Scientist: The target is the bromodomain of histone acetyltransferase GCN5 from Yarrowia lipolytica: PHFAVMQHVLSELQNHASAWPFAQAVNRDEVPDYYEVIKEPMDLSTMEQRLEADSYKTMEEFVYDARLVFNNCRAYNNETTTYYKNANKLEKFMVAKIKEI

The starting binder is a nanobody, numbered sequentially along its chain: EVQLVESGGGLVQPGGSLRLSCAASGFTSSISEVGWFRQAPGQEREFVALINYVYRTTDYSDSAKGRFTISRDNAKNTVYLQMNSLKPEDTGVYFCAAATKSAGSDNLEGYDYWGQGTQVTVSS

In silico complex, binder last:
């Protein structure tokens, strides 16, 4: 029963105008120190893979990974950047969508 | 512990082209973003272009859009600024700068390392 809800929310996140920085995992070869600083990397494509593999048993597990996306961005980027602002916008959007359910 | 060296500046006629290089050495694995900035005499340093490694994006000032292209050669730890259709108002000292934490176009203080600059003069 939660799968359809998670799939809907993830699809809405992926289609949001603020989602583009978070679409794919940070490239380990291009930014090697990112993985030394960010201990739990996460992105929307990885969340999609986990959802398709039935790895999320609860909504809380799904939300945990989504918050990693936003919190990692805010930790790694200055608050003045478009990336930081997009994380804030997308998080507010997600919270609103989950409340509709 | 990151050193940046610009090269490729010079004198060019209006409408001409130049390619600037920013060679990085030292602890380059920590770099997340490189930007090009310029400073004309009596003016503040202004944003020209940036390339962000984390999200694989570029950004340009309004004056640079359509004329300048920033690119990266990971193997050589070098970032380039291809400048086409140069105008007299492009004259200035061009600096490359690197940030360990993405800074963006509006945050000069967020760039941790700066080169010494290379002069670009566009004059008829």
């Amino acid at each position: 029963p939660h799968f359809a809800v998670m799939q809907h929310v993830l699809s809405e996140l992926q289609n949001h105008a603020s989602a583009w920085p978070f679409a794919q995992a940070v490239n380990r070869d291009e930014v090697p120190d990112y993985y030394e600083v960010i201990k739990e990397p996460m992105d929307l494509s990885t969340m999609e893979q986990r959802l398709e593999a039935d790895s999320y048993k609860t909504m809380e597990e799904f939300v945990y990974d989504a918050r990693l996306v936003f919190n990692n961005c805010r930790a790694y980027n200055n608050e003045t950047t478009t990336y930081y602002k997009n994380a804030n916008k997308l998080e507010k959007f997600m919270v609103a969508k989950i409340k509709e359910i | 512990e990151v050193q940046l060296v610009e090269s490729g500046g010079g004198l060019v006629q209006p409408g001409g082209s130049l390619r600037l290089s920013c060679a990085a050495s030292g602890f380059t694995s920590s770099i997340s973003e490189v930007g090009w900035f310029r400073q004309a005499p009596g003016q503040e340093r202004e944003f020209v272009a940036l390339i962000n490694y984390v999200y694989r994006t570029t950004d340009y000032s309004d004056s640079a859009k359509g004329r300048f292209t920033i690119s990266r050669d990971n193997a050589k730890n070098t970032v380039y600024l291809q400048m086409n259709s140069l105008k007299p108002e492009d004259t200035g000292v061009y600096f490359c700068a690197a940030a360990t934490k993405s800074a963006g176009s509006d945050n000069l203080e967020g760039y941790d390392y700066w080169g010494q600059g290379t002069q670009v003069t566009v004059s008829s």

Colleague: All structures and outcomes here are computed predictions rather than measurements, and real binding may differ.

Scientist: Does the first step, T57S, weaken or strengthen the binder's grip?

Colleague: It is predicted to strengthen it, so T57S enters the template. In CDR2, both threonine and serine rest against the target's Trp20 and hydrogen-bond to its Tyr83. The contacts don't explain the gain, though dropping a methyl group may ease the fit between those rings.

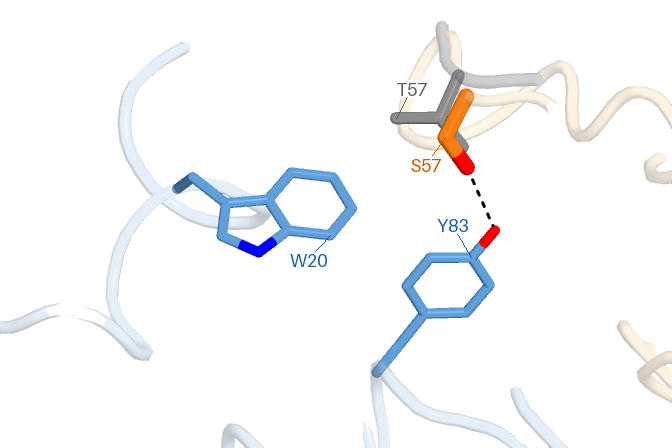
T57S beside target Trp20 and Tyr83, with the old side chain gray, the new one orange and target residues blue. The close-ups each come from a single predicted structure, whose polar contacts are dashed; the text follows the consensus of the predictions, so the two can differ.

Scientist: True or false: Y53K would boost affinity.

Colleague: False; predicted affinity goes down, and the template stays. Tyr53 in CDR2 only grazes target Glu30 and Val31, whereas lysine hydrogen-bonds to the Glu30 backbone. Binder Arg72 trades its bond to that backbone for a salt bridge with Glu30, and binder Arg56 loses its own bridge. The positive side chains may be competing for one acid.

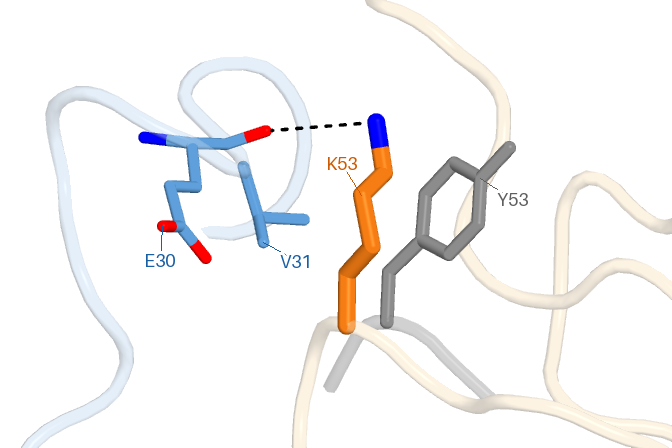
Y53K with target Glu30 and Val31.

Scientist: Should S30F go into affinity maturation?

Colleague: No; it is expected to undermine binding severely. Ser30 in CDR1 just brushes target Asp33, and with phenylalanine the binder has no reliable placement. A large hydrophobic ring may fit poorly at this acidic edge.

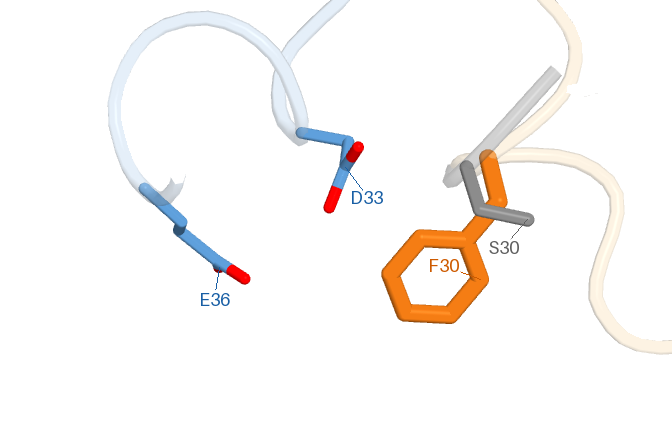
S30F with target Asp33 and Glu36.

Scientist: True or false: S102N with G110H makes a weaker binder.

Colleague: False; predicted binding barely shifts, and neither CDR3 mutation is kept. Like serine, Asn102 hydrogen-bonds to target Asn77 and lies against Tyr83, but it gains contact with target Tyr76 and loses the bonds to Asn78. Binder position 110 stays peripheral. Elsewhere, binder Asn52 gains a bond to target Tyr83 while binder Ser32 loses its bond to Tyr76, so gains and losses may cancel.

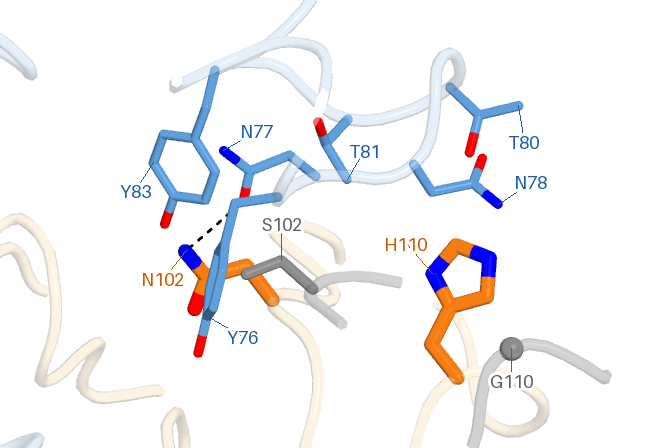
S102N and G110H with target Tyr76, Asn77, Asn78, Thr80, Thr81 and Tyr83.

Scientist: What happens to binding if we go with R56K and G104D?

Colleague: It is roughly unchanged in the prediction, so the template stands. Lysine preserves the salt bridge from CDR2's Arg56 to target Glu30, as suits a swap of like charges. In CDR3, Gly104 skims target Thr81, and aspartate does little more.

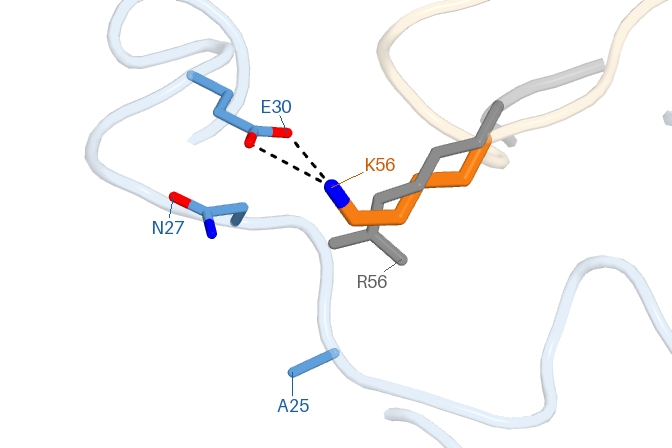
R56K with target Ala25, Asn27 and Glu30.

Scientist: Does S57I weaken or strengthen the grip?

Colleague: It weakens the modelled grip, so serine stays. Isoleucine still leans on target Trp20 but has no hydroxyl to bond with Tyr83, and CDR3 loses contacts with target Asn78. Since threonine also trails serine, branched bulk may be unwelcome here.

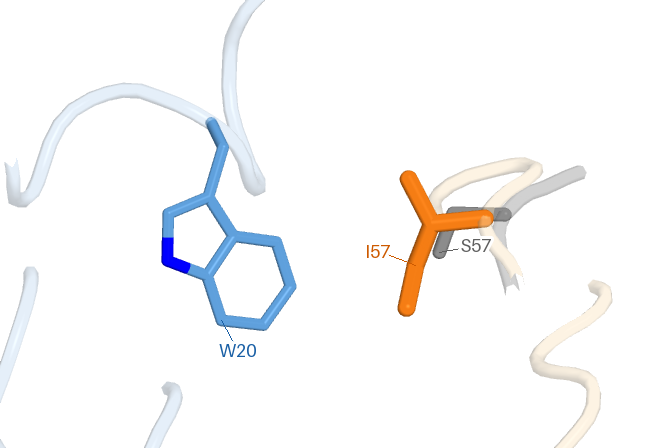
S57I near target Trp20, with the old binder laid onto the new pose.

Scientist: True or false: S32F with N52F would boost affinity.

Colleague: False; computed affinity falls sharply, and no dependable pose emerges. In the template, Ser32 of CDR1 hydrogen-bonds to target Tyr76, and Asn52 of CDR2 sits against target Tyr83. The new rings may crowd those tyrosines, but this step cannot separate their effects. Both are dropped.

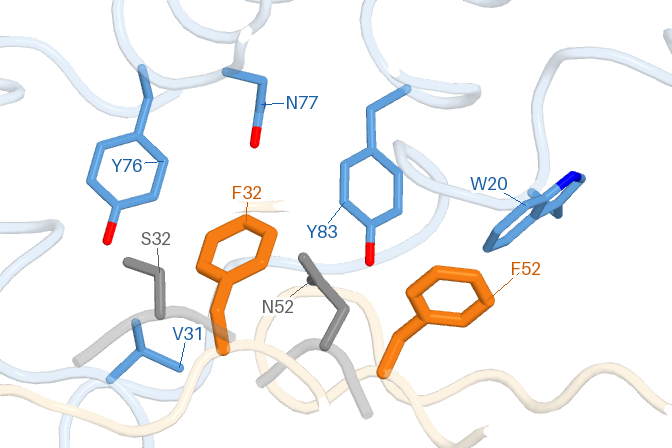
S32F and N52F with target Trp20, Val31, Tyr76, Asn77 and Tyr83.

Scientist: Should Y55I go into affinity maturation?

Colleague: No; predicted binding is far worse, with no trustworthy pose. Tyr55 in CDR2 nestles against target Pro21, Asn77 and Tyr83 and hydrogen-bonds to Asn77. Isoleucine is hydrophobic too, but lacks the reach, flat ring and hydroxyl that seem to suit this pocket.

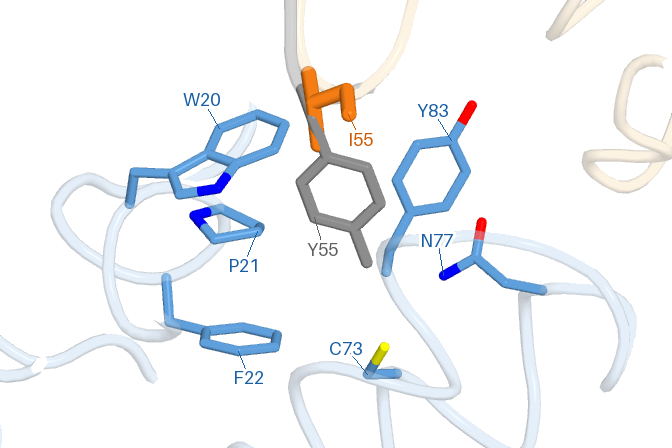
Y55I with target Trp20, Pro21, Phe22, Cys73, Asn77 and Tyr83.

Scientist: True or false: N52V makes a weaker binder.

Colleague: True, it is predicted to be much weaker, so Asn52 stays. Its contact with target Tyr83 gives way to a complex too uncertain to read. Valine is similar in size, which suggests that the polar amide or the unbranched start of the side chain matters.

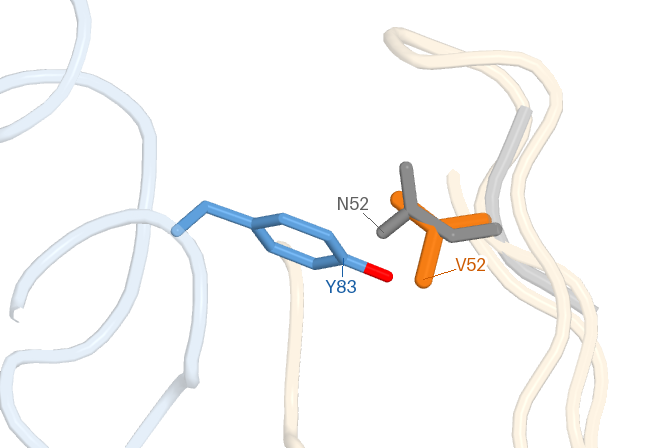
N52V with target Tyr83.

Scientist: What happens if we go with N52I?

Colleague: Modelled binding gets far weaker than the template's, again without a credible pose. A longer hydrophobic side chain does not replace asparagine against target Tyr83. Lying beside an aromatic ring apparently does not mean a position wants to be greasy.

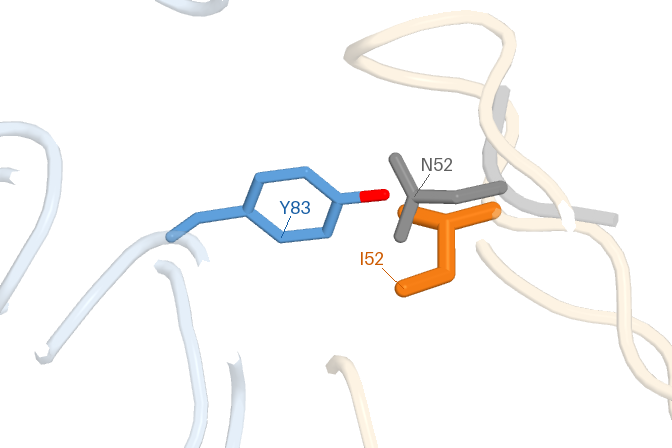
N52I with target Tyr83.

Scientist: Does Y53W loosen or tighten the grip?

Colleague: It loosens the predicted grip and is left out. Where tyrosine hardly meets target Glu30, tryptophan presses against it and bonds to its backbone. However, binder Arg56 and Arg72 lose their bonds to Glu30, and binder Ser32 loses its bond to target Tyr76. The larger ring seems to displace more than it adds.

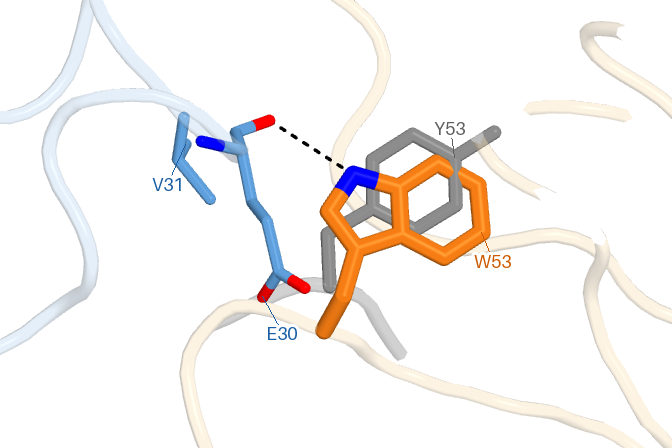
Y53W with target Glu30 and Val31.

Scientist: True or false: S32F with Y55I would boost affinity.

Colleague: False; expected affinity drops steeply, and the template is unchanged. The pair removes the hydroxyls that bond to target Tyr76 and Asn77, and the binder cannot be placed with confidence. Y55I alone is already very damaging, so this says little about S32F.

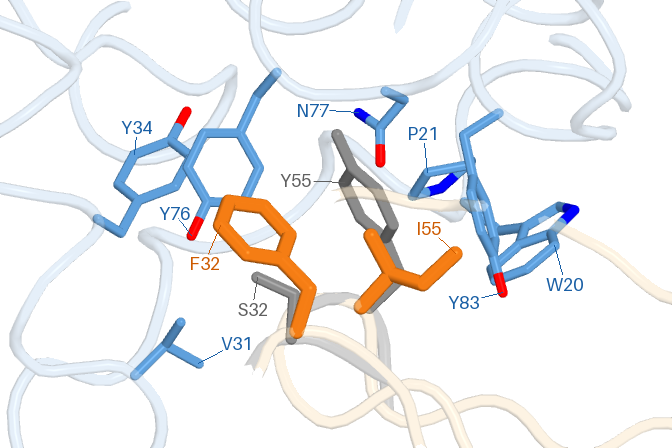
Y55I and S32F laid onto the earlier design's pose, with target residues including Pro21, Tyr76, Asn77 and Tyr83.

Scientist: Should R56Q go into affinity maturation?

Colleague: Yes; it is predicted to boost binding and joins the template. The salt bridge from binder Arg56 to target Glu30 disappears, and glutamine only brushes target Asn27 and Glu30. Meanwhile Arg72, in the binder's framework, forms a salt bridge with Glu30. Removing a competing charge may let that pairing settle.

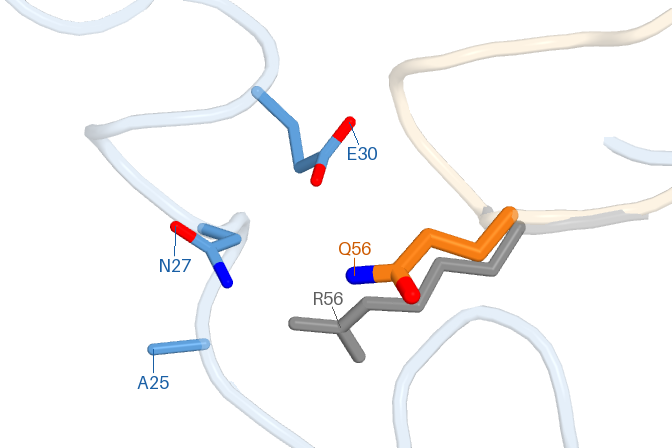
R56Q with target Ala25, Asn27 and Glu30.

Scientist: True or false: D106N with Y111W makes a weaker binder.

Colleague: False; computed binding hardly moves, and neither is carried forward. These CDR3 positions make no lasting contact with the target before or after, which probably explains it. Elsewhere, binder Ser29 gains a backbone bond to target Asp33, while binder Ser102 loses contact with target Tyr83.

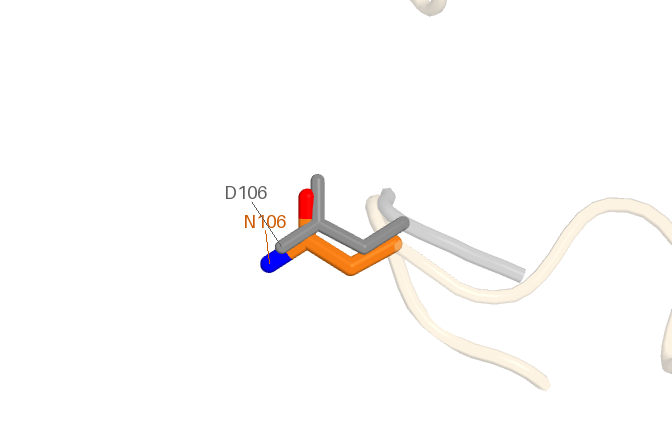
D106N, with no target residue close enough to be drawn.

Scientist: What happens if we go with Y53K and S57G?

Colleague: Predicted binding improves greatly, and this becomes the template. Lys53 lies against target Glu30, which tyrosine only grazes. Gly57 gives up serine's bond to target Tyr83 and most of its contact with Trp20. The pose shifts: binder Glu33 and Asn52 now hydrogen-bond to Tyr83, while binder Ser29 releases target Pro32 and Asp33, and binder Ser32 releases target Tyr76.

Losing the side chain at 57 may make room for that shift. Still, neither mutation earns the credit alone, since Y53K by itself hurts an earlier template and S57G has no separate test.

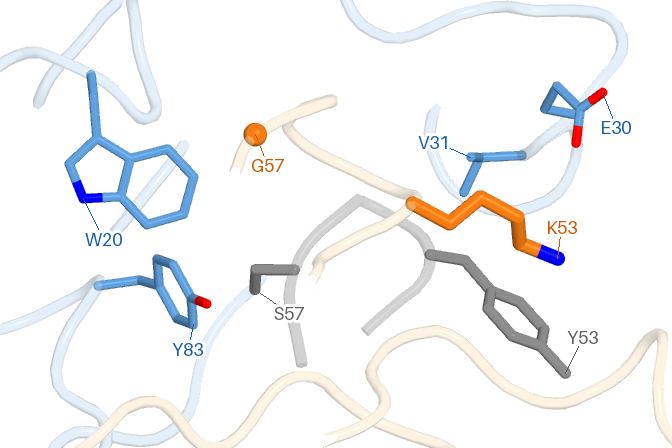
Y53K and S57G with target Trp20, Glu30, Val31 and Tyr83.

Scientist: Does V54F weaken or strengthen the grip?

Colleague: It greatly weakens the predicted grip, so valine stays. Val54 in CDR2 fits against target Val26, Val31 and Tyr76. Phenylalanine keeps those partners, reaches target Tyr34 and adds a backbone bond to Asn27. The contacts don't explain the loss, although the ring may be too large to sit comfortably in this hydrophobic patch.

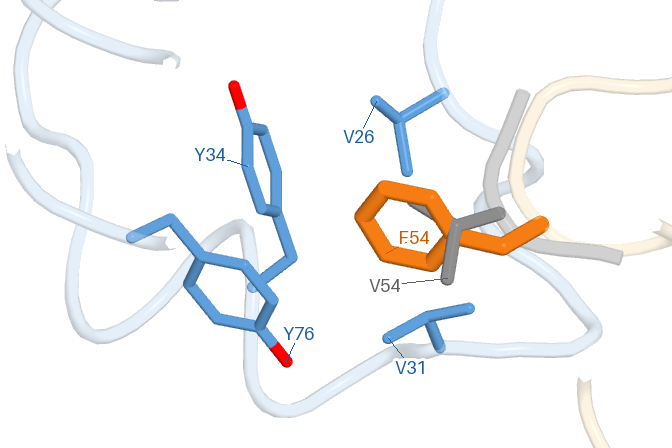
V54F with target Val26, Val31, Tyr34 and Tyr76.

Scientist: True or false: T58L would boost affinity.

Colleague: False; modelled affinity stays level, and the template keeps Thr58. Either side chain at this CDR2 position scarcely reaches target Trp20, so leucine probably has little surface to bury.

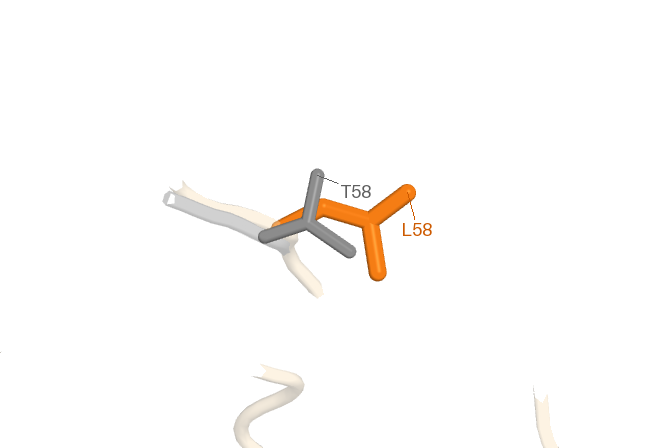
T58L, with no target residue near enough to be drawn.

Scientist: Should G104Q go into affinity maturation?

Colleague: No; it is predicted to undermine binding badly, leaving no reliable pose. Gly104 in CDR3 lightly touches target Thr82 and Tyr83. Aspartate is tolerated here alongside R56K in the earlier pose, so any need for glycine's small size or flexibility may belong to the shifted one.

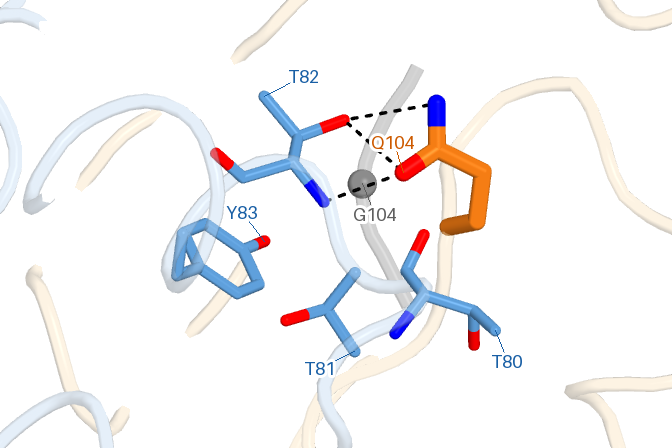
G104Q with target Thr80, Thr81, Thr82 and Tyr83.

Scientist: Which design comes out best overall?

Colleague: The one carrying Y53K, R56Q and T57G, the last by way of serine. It has a confidently modelled interface and is predicted to bind far better than the start: EVQLVESGGGLVQPGGSLRLSCAASGFTSSISEVGWFRQAPGQEREFVALINKVYQGTDYSDSAKGRFTISRDNAKNTVYLQMNSLKPEDTGVYFCAAATKSAGSDNLEGYDYWGQGTQVTVSS

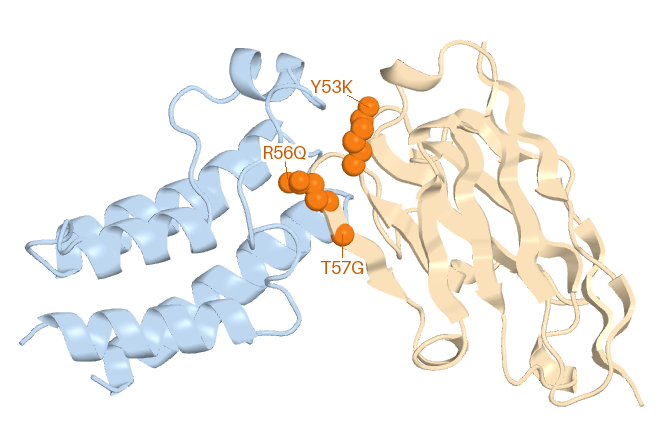
The final complex, with the target pale blue, the binder pale orange and side chains that differ from the start as orange spheres.

Scientist: What does this target want from a binder?

Colleague: The predictions favor an interface built around CDR2. Binder Tyr55 supplies a ring against target Pro21, Val26 and Tyr83 and a hydrogen bond to Asn77, while the compact Val54 meets target Val26, Val31 and Tyr76. Polar side chains, the binder's Glu33 and Asn52, bond to target Tyr83.

Around that core, they favor Lys53 beside target Glu30 when paired with Gly57, and a neutral Gln56, which in the final complex touches target Gln24 and bonds to the Ala25 backbone. Binder Leu50 and Asp59 cover target Trp20. CDR3 keeps Gly104 and bonds to target Thr82 through Ala103, Ser105 and Asp106. Binder Asp106 also forms a salt bridge with target Lys85, and binder Asn107 bonds to target Thr80, though no step tests these contacts directly.

On the binder, the predictions disfavor branched hydrophobic residues at 52, 55 and 57, phenylalanine at 30 or 54, tryptophan at 53, and glutamine at 104 in the final pose. They tend to reward modest size and well-placed polar groups over extra bulk, even when that bulk adds contacts.